The surface of interest lies on a YbgC/FadM family acyl-CoA thioesterase from Rhodospirillales, and it consists of an exposed beta strand, the start of a neighbouring helix and some nearby loops. Our 64-residue minibinder covers it with its first helix and second strand. All the structures here are models, and every effect on binding is an estimate that no experiment has tested.

The target sequence: MPDPALSLSGWFAEDGTHRFPVRVYYEDTDAGGIVYHANYLRFVERARSEMLYLLGFRQTAMAAGGPDSPSVSFAVRRTTIDFAAPARLEDTLEVETRIADIGGASFAVAQFIRRDGRLLVRADLQLVTINAAGRAVRLPGSVRAAMDRLRRTQESFQPGPNRPNTLQTRD

The starting binder: GIVREQVFEGVVTEDEAHAIVNAYLRRAAAAPRKIRVIVVSEQIGPDRYRLVVDGEWDEDAPLQ

Backbone model:
Amino acid sequence: MPDPALSLSGWFAEDGTHRFPVRVYYEDTDAGGIVYHANYLRFVERARSEMLYLLGFRQTAMAAGGPDSPSVSFAVRRTTIDFAAPARLEDTLEVETRIADIGGASFAVAQFIRRDGRLLVRADLQLVTINAAGRAVRLPGSVRAAMDRLRRTQESFQPGPNRPNTLQTRD
Amino acid sequence: GIVREQVFEGVVTEDEAHAIVNAYLRRAAAAPRKIRVIVVSEQIGPDRYRLVVDGEWDEDAPLQ
């Protein structure tokens, strides 16, 4: 198994959550050295994209569609972000992505940005599946199946002693 | 105990939302007391978002 810190797409942990490393650069921060709001959204978006990539989904192919596959893409409808502490220049962060809920044309994720195991930011996102016209469409069966598998792994996992609970919002 | 204060509520563009949230995140990072910032954003149209920004802190926590 490759070193998880070196994987471009991140990795899936034993608890079924996706993990994605981020290093904070000057371009991510303001003059005071904290990360801009928009860049936290970019970090979690990259993490979601890499999770989908590892699951075998190609967003460009999904958006293009085909004779037997209607066009599908993902849009964020609602975001709730809880900034418990700021991220700063040169921080090494880990973005954790958990499946929270799966609907007919939507799914929800909880994403956690940590530094050295401590929670800095929690983002709860509602995503909807849309077609080329921007209208909601059913979540594709293959995507639903993949999300269901991840959620079942998450629900069945028993963490070891002193391992941070992924549902905690403070440390 | 914990105090929560709403610092913004309104309909904004994406750029306005970033500016409002970044300004408050900077104030929170510089504050003598640790402030937790909670942001809810819901898209309600093309480049139109309902934005709520709250600050939350423990009024009994030691100053930093």

At the outset, binder residues 37, 39, 41 and 43 pair through backbone hydrogen bonds with the target's Phe83, Ile81, Thr79 and Arg77, while the binder's helix lies against target His37. Each mutant is built from the incumbent, the best design so far, and compared with it. Mutations are always in the binder.

## Mutant 1: positions 38 and 41

Ile38Leu and Ser41Ile, both in the strand, leave predicted binding about the same. Leu38 rests on target Asp82, which isoleucine only grazed. Residue 41 keeps its bond to target Thr79, as it can through the backbone with either side chain. The starting design stays.

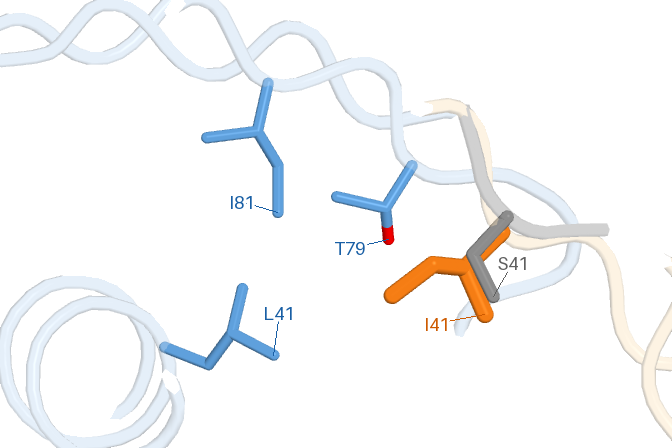
Ser41Ile near target Leu41, Thr79 and Ile81, with the old side chain gray, the new one orange and target residues blue. Throughout, dashed lines are the polar contacts of just the one model drawn; some don't hold up in repeat predictions, and the text doesn't count them.

## Mutant 2: positions 18 and 42

With His18Val and Glu42Asp, computed binding goes down. In the helix, valine still touches target Ala38 but cannot make histidine's hydrogen bond to target His37. The shorter Asp42 retains the salt bridge to target Arg78, so position 18 is the likelier cause.

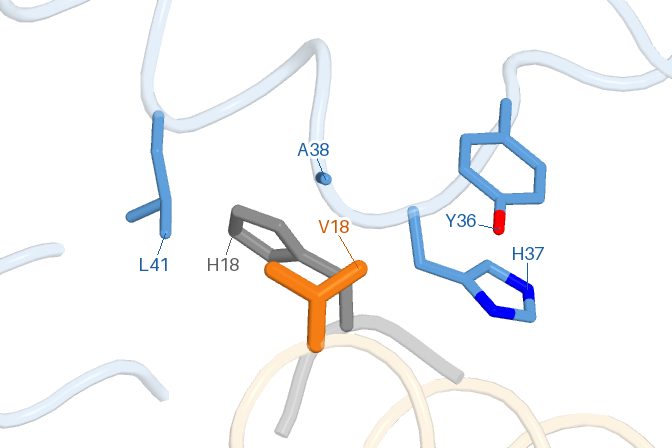
His18Val with target Tyr36, His37, Ala38 and Leu41.

## Mutant 3: positions 18 and 36

His18Leu with Arg36Gln ranks far worse. Leu18 hardly reaches target His37 or Ala38, and neutral Gln36 offers target Asp82 a hydrogen bond in place of a salt bridge. Binder Arg26 also loses its bridge to target Asp30, so both helix and strand give up polar contacts.

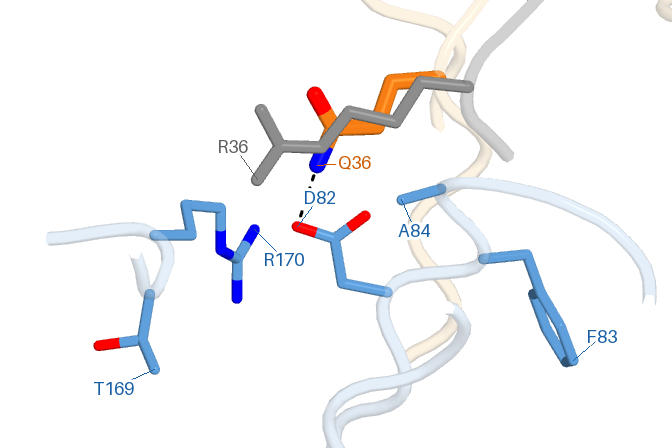
Arg36Gln with target Asp82, Phe83 and Ala84.

## Mutant 4: positions 21 and 40

Val21Phe and Val40Ile are predicted to diminish binding sharply. Residue 21 moves from the target's His37 to its Leu41 and Ile81, and residue 40 from its Thr80 to its Arg78. The whole binder shifts, breaking the backbone bond to target Phe83. Perhaps the ring is too large for valine's place.

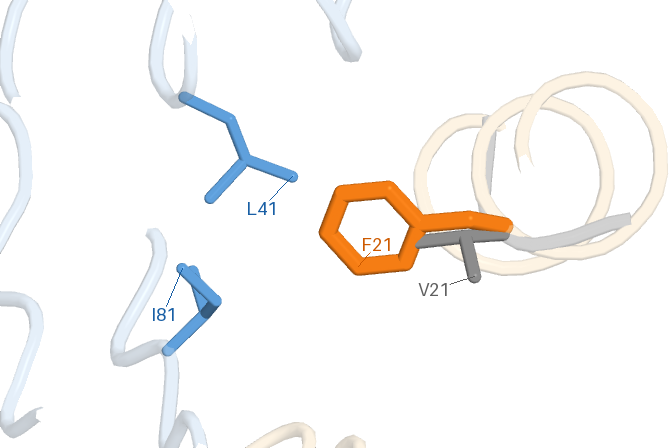
Val21Phe near target Leu41 and Ile81, with the old binder laid onto the new pose.

## Mutant 5: positions 38 and 43

Ile38Tyr and Gln43Arg make the modelled interaction stronger. Tyr38 lies against target Asp82, and Arg43 adds packing against target Arg77 to the existing backbone bond. Despite their like charges, arginines can lie together along their long chains and flat tips. Either mutation may be responsible, and both enter the new incumbent.

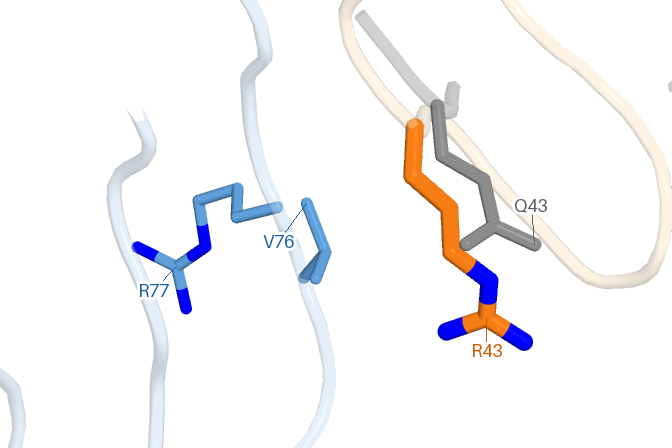
Gln43Arg beside target Val76 and Arg77.

## Mutant 6: positions 38 and 39

After Tyr38Glu and Val39Ile, the binder is much less likely to bind, by the model. Glu38 leaves the target's Asp82 for a salt bridge with its Arg78, and residue 39 pairs with target Thr79 instead of Ile81. The strand has slipped, possibly drawn by the new charge, and binder His18 and Val21 lose their hold on target His37.

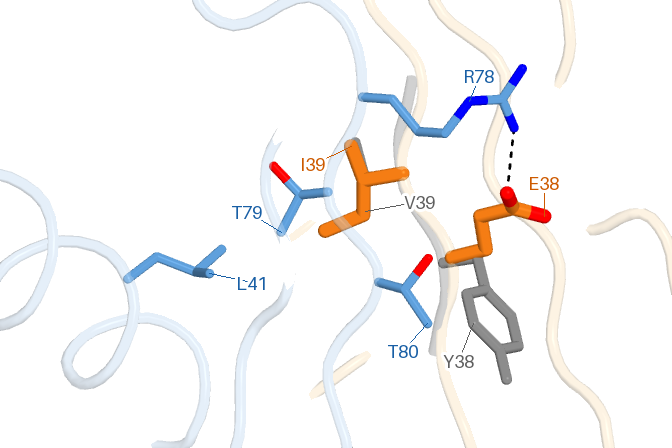
Tyr38Glu and Val39Ile near target Arg78, Thr79 and Thr80, with the old binder laid onto the new pose.

## Mutant 7: positions 25 and 39

Leu25Phe plus Val39Gly sends computed binding far down. Leucine touched target His37 and Phe83, whereas phenylalanine keeps Phe83 and trades His37 for Pro86. Gly39 still bonds to target Ile81 but has no side chain to set against Phe83, and glycine generally makes strands less stable.

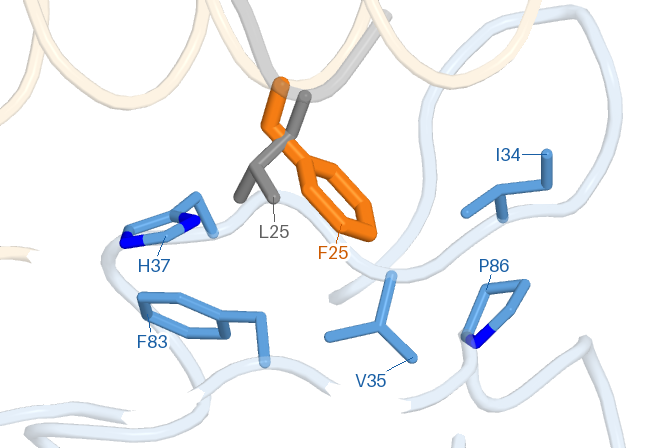
Leu25Phe with target His37, Phe83 and Pro86.

## Mutant 8: positions 36 and 43

The pair Arg36Lys and Arg43Glu ranks much worse. Lysine keeps the positive charge yet loses the salt bridge to target Asp82, which suggests that arginine's reach and forked tip matter. Glu43 keeps the backbone bond to target Arg77 but no longer packs against it, despite the opposite charge.

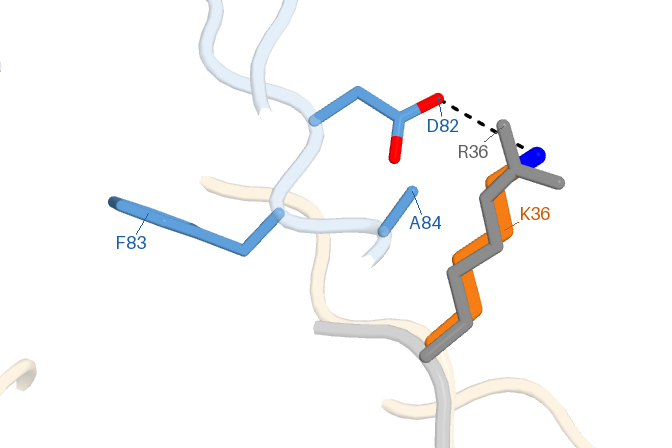
Arg36Lys with target Asp82, Phe83 and Ala84.

## Mutant 9: positions 25 and 36

The modelled interaction gets weaker with Leu25Tyr and Arg36Ser. Tyrosine adds target Ile34 to leucine's contacts, but short, neutral serine gives up the bridge to target Asp82. Binder His18 and Asn22 also lose their hydrogen bonds to target His37, so the extra packing comes alongside several losses.

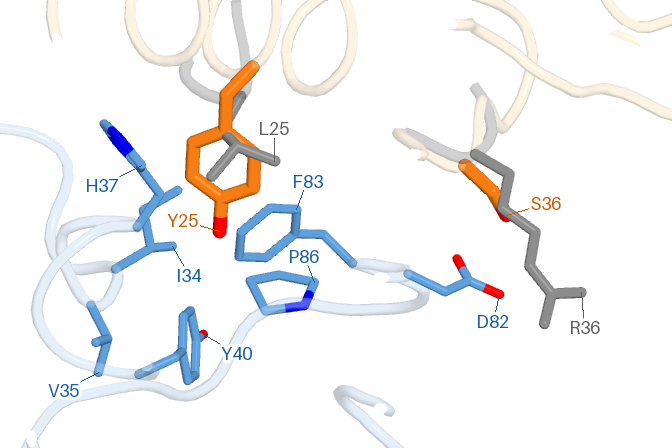
Leu25Tyr and Arg36Ser with target Ile34, His37, Asp82 and Phe83.

## Mutant 10: positions 22 and 52

Asn22Asp and Val52Thr are predicted to boost binding. Asp22 stays against target Tyr36 and now bonds to target His37 through its own backbone, as does binder His18. Yet it puts a negative charge near target Asp30, and residue 52, in the third strand, makes no lasting target contact. The contacts do not clearly explain the gain. This mutant becomes the incumbent.

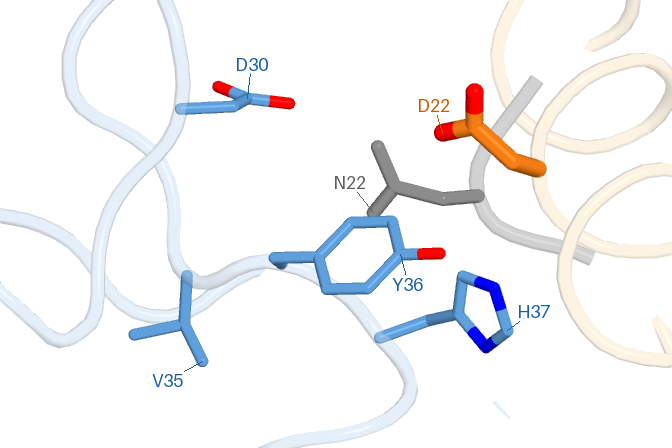
Asn22Asp with target Asp30, Tyr36 and His37.

## Mutant 11: positions 21 and 39

Val21Trp together with Val39His ranks far worse. Both valines sat against target Phe83, and Val21 also touched target His37. With large rings in their place, the model cannot settle on a reliable arrangement. Crowding is plausible, but there are no trustworthy new contacts to confirm it.

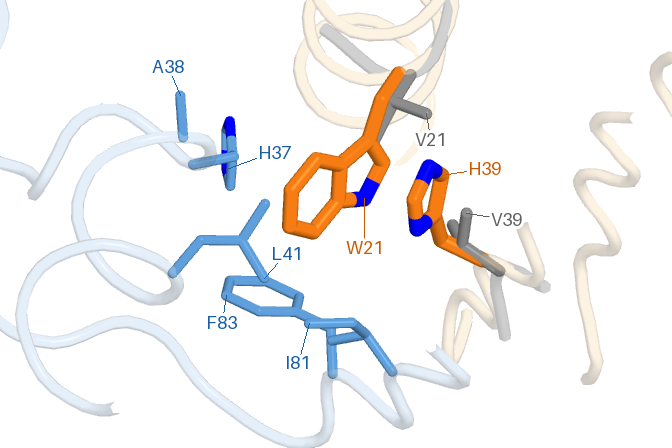
Val21Trp and Val39His near target His37, Ile81 and Phe83.

## Mutant 12: positions 25 and 41

With Leu25Asp and Ser41Ala, computed binding falls steeply. Asp25 hydrogen bonds to target His37 but abandons target Phe83, as does binder Val21. Ala41 preserves the backbone bond to target Thr79. The likelier problem is a charge replacing leucine on a hydrophobic patch.

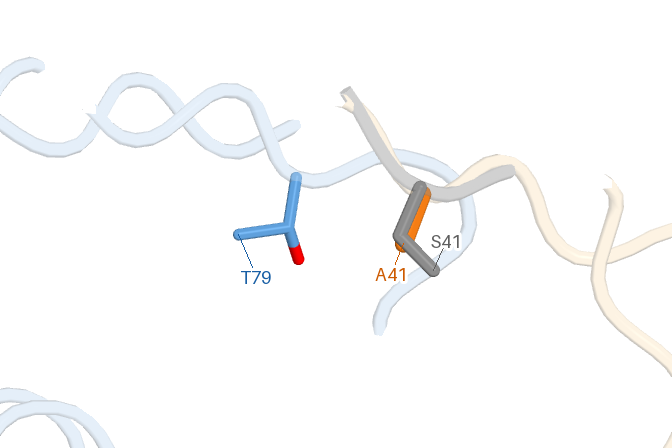
Ser41Ala beside target Thr79.

## Mutant 13: positions 37 and 43

Val37Tyr and Arg43Gln leave the design less likely to bind, by the model. Both positions keep their backbone bonds, but tyrosine loses valine's packing on target Phe83, and binder Arg36 stops packing on target Asp82. A larger side chain need not cover more of the target, though the return to Gln43 may also contribute.

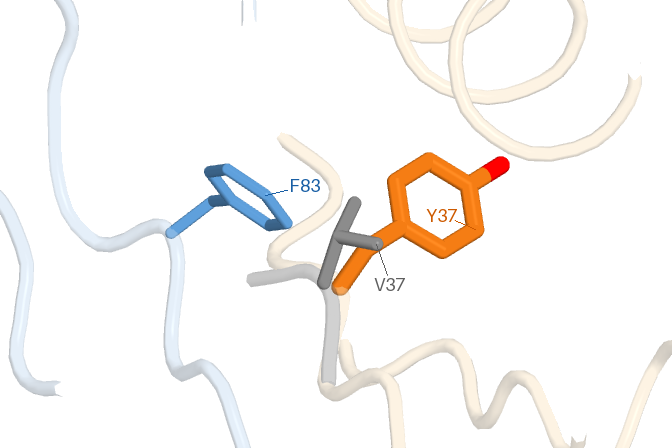
Val37Tyr beside target Phe83.

## Mutant 14: positions 18 and 39

His18Thr with Val39Leu is predicted to diminish binding. Thr18 still touches target His37 but loses the backbone bond to it and the contact with target Ala38. Leu39 adds packing on target Ile81, and binder Asp22 gains hydrogen bonds to target His37. With such mixed changes, the cause is unclear.

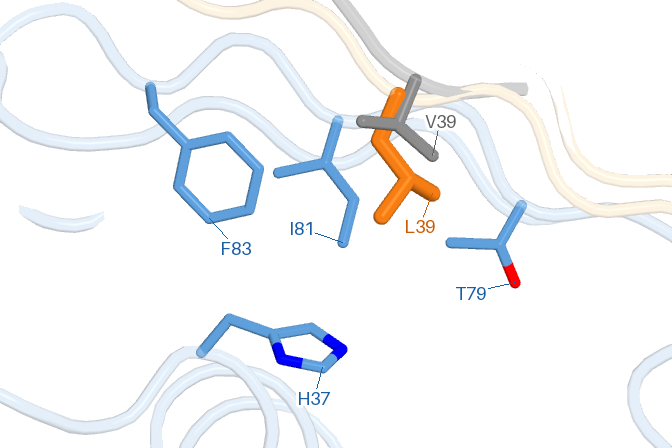
Val39Leu with target His37, Thr79, Ile81 and Phe83.

## Mutant 15: positions 41 and 42

Ser41His and Glu42Ser weaken the modelled interaction. Residue 41 again holds its backbone bond to target Thr79. Serine at 42, however, is uncharged and scarcely reaches target Arg78, so the missing salt bridge is the simplest explanation.

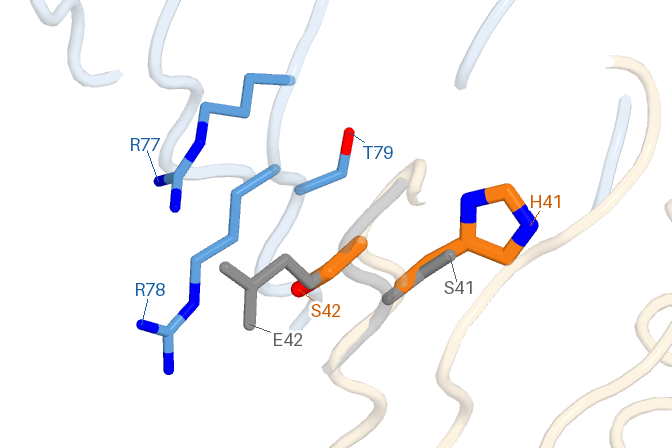
Ser41His and Glu42Ser with target Arg77, Arg78 and Thr79.

## Mutant 16: positions 18 and 34

Computed binding goes down with His18Met and Lys34Arg. Methionine extends its packing to target Leu41 but loses the backbone bond to target His37. In a binder loop, Arg34 hydrogen bonds to the backbone of target Ala84, which lysine only brushed. These additions apparently fail to make up for the loss.

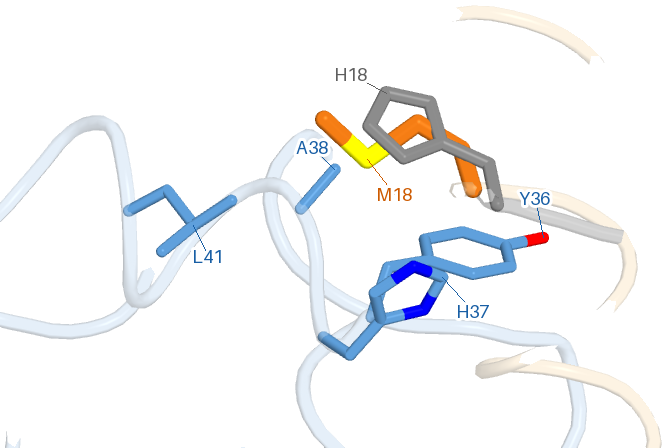
His18Met with target Tyr36, His37, Ala38 and Leu41.

## Mutant 17: positions 18 and 38

His18Asn and Tyr38Ile rank better. Asparagine lets go of target Ala38 but keeps both the packing and the backbone bond to target His37. The restored Ile38 has little target contact, while its neighbour Val39 now packs on target Ile81. A slightly closer fit may explain the gain, though neither mutation can claim it alone. Both pass into the incumbent.

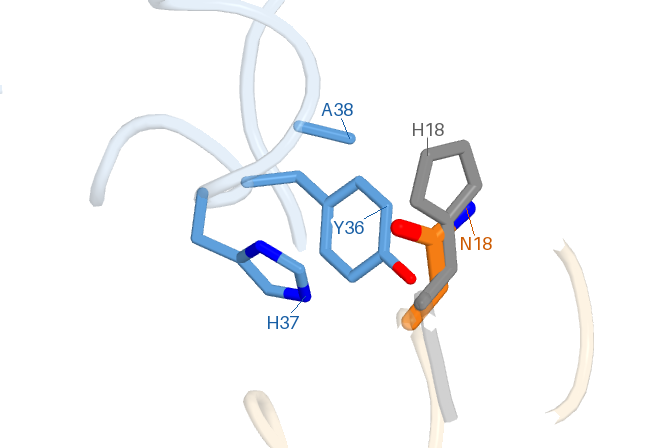
His18Asn with target Tyr36, His37 and Ala38.

## Mutant 18: positions 25 and 36

Leu25Phe and Arg36Glu make binding less likely, by the model. Phenylalanine again leaves target His37, this time reaching target Ile34 and Pro86, and binder Asn18 loses its bond to that histidine. Glu36 faces target Asp82 with a like charge, presumably turning attraction into repulsion.

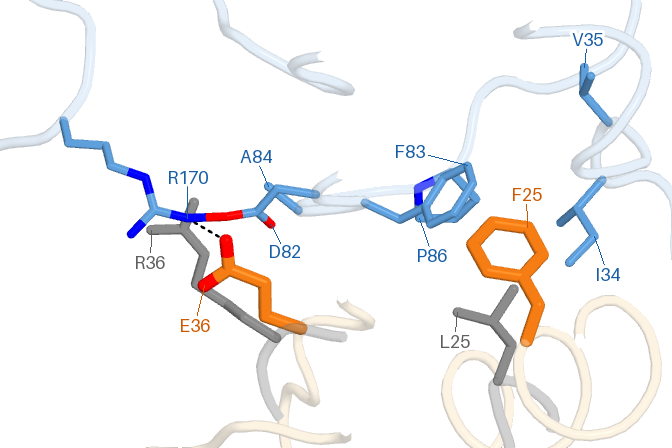
Leu25Phe and Arg36Glu with target Ile34, Asp82, Phe83 and Pro86.

## Mutant 19: positions 39 and 42

With Val39Phe and Glu42Tyr, the modelled interaction gets much weaker. Phe39 loses valine's backbone bond to target Ile81 and its packing on Ile81 and Phe83, probably because the ring does not fit. Tyr42 swaps the bridge to target Arg78 for a hydrogen bond to Arg77, and binder Asn18 and Val21 come away from target His37.

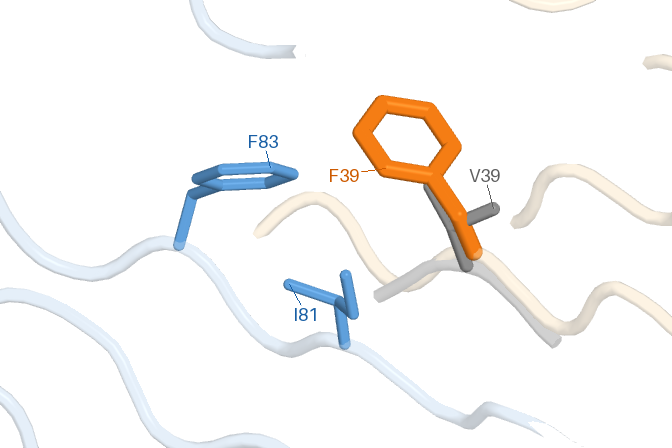
Val39Phe near target Ile81 and Phe83.

## What this target wants

The best design overall is mutant 17, which carries His18Asn, Asn22Asp, Gln43Arg and Val52Thr. It ranks far better than the start, and the model is confident of its interface.

Its sequence: GIVREQVFEGVVTEDEANAIVDAYLRRAAAAPRKIRVIVVSERIGPDRYRLTVDGEWDEDAPLQ

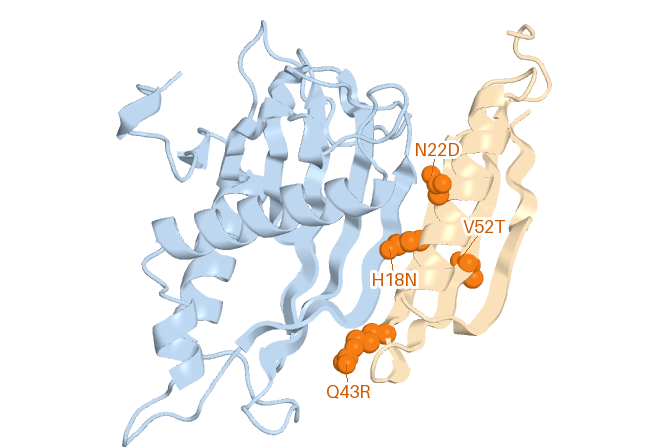
The final complex, with the target pale blue, the binder pale orange and side chains that differ from the start as orange spheres.

Because mutations always came in pairs, lessons about single positions are inferences. The predictions favor a binder strand held in register, with residues 37, 39, 41 and 43 bonded to the backbone of target Phe83, Ile81, Thr79 and Arg77. Around target Phe83 and His37, they favor modest hydrophobic side chains: the binder's Val21, Leu25, Val37 and Val39. Every mutant that altered one of these ranked worse, even with isoleucine or leucine at 39.

The favored charges are binder Arg36 opposite target Asp82 and binder Glu42 opposite target Arg78. Binder Arg26 also bridges to target Asp30, although it was never varied. At position 18, the predictions prefer asparagine or histidine, the only residues tried there that hold a hydrogen bond to target His37. Binder Asp22 and Arg43 belong to improved designs despite nearby like charges, and positions 38 and 41 appear to tolerate some variety.

The predictions argue against aromatic rings, glycine or charge in the hydrophobic cluster, against giving up the strand's salt bridges, and against new contacts that come at the cost of the strand's register or the helix's hold on target His37.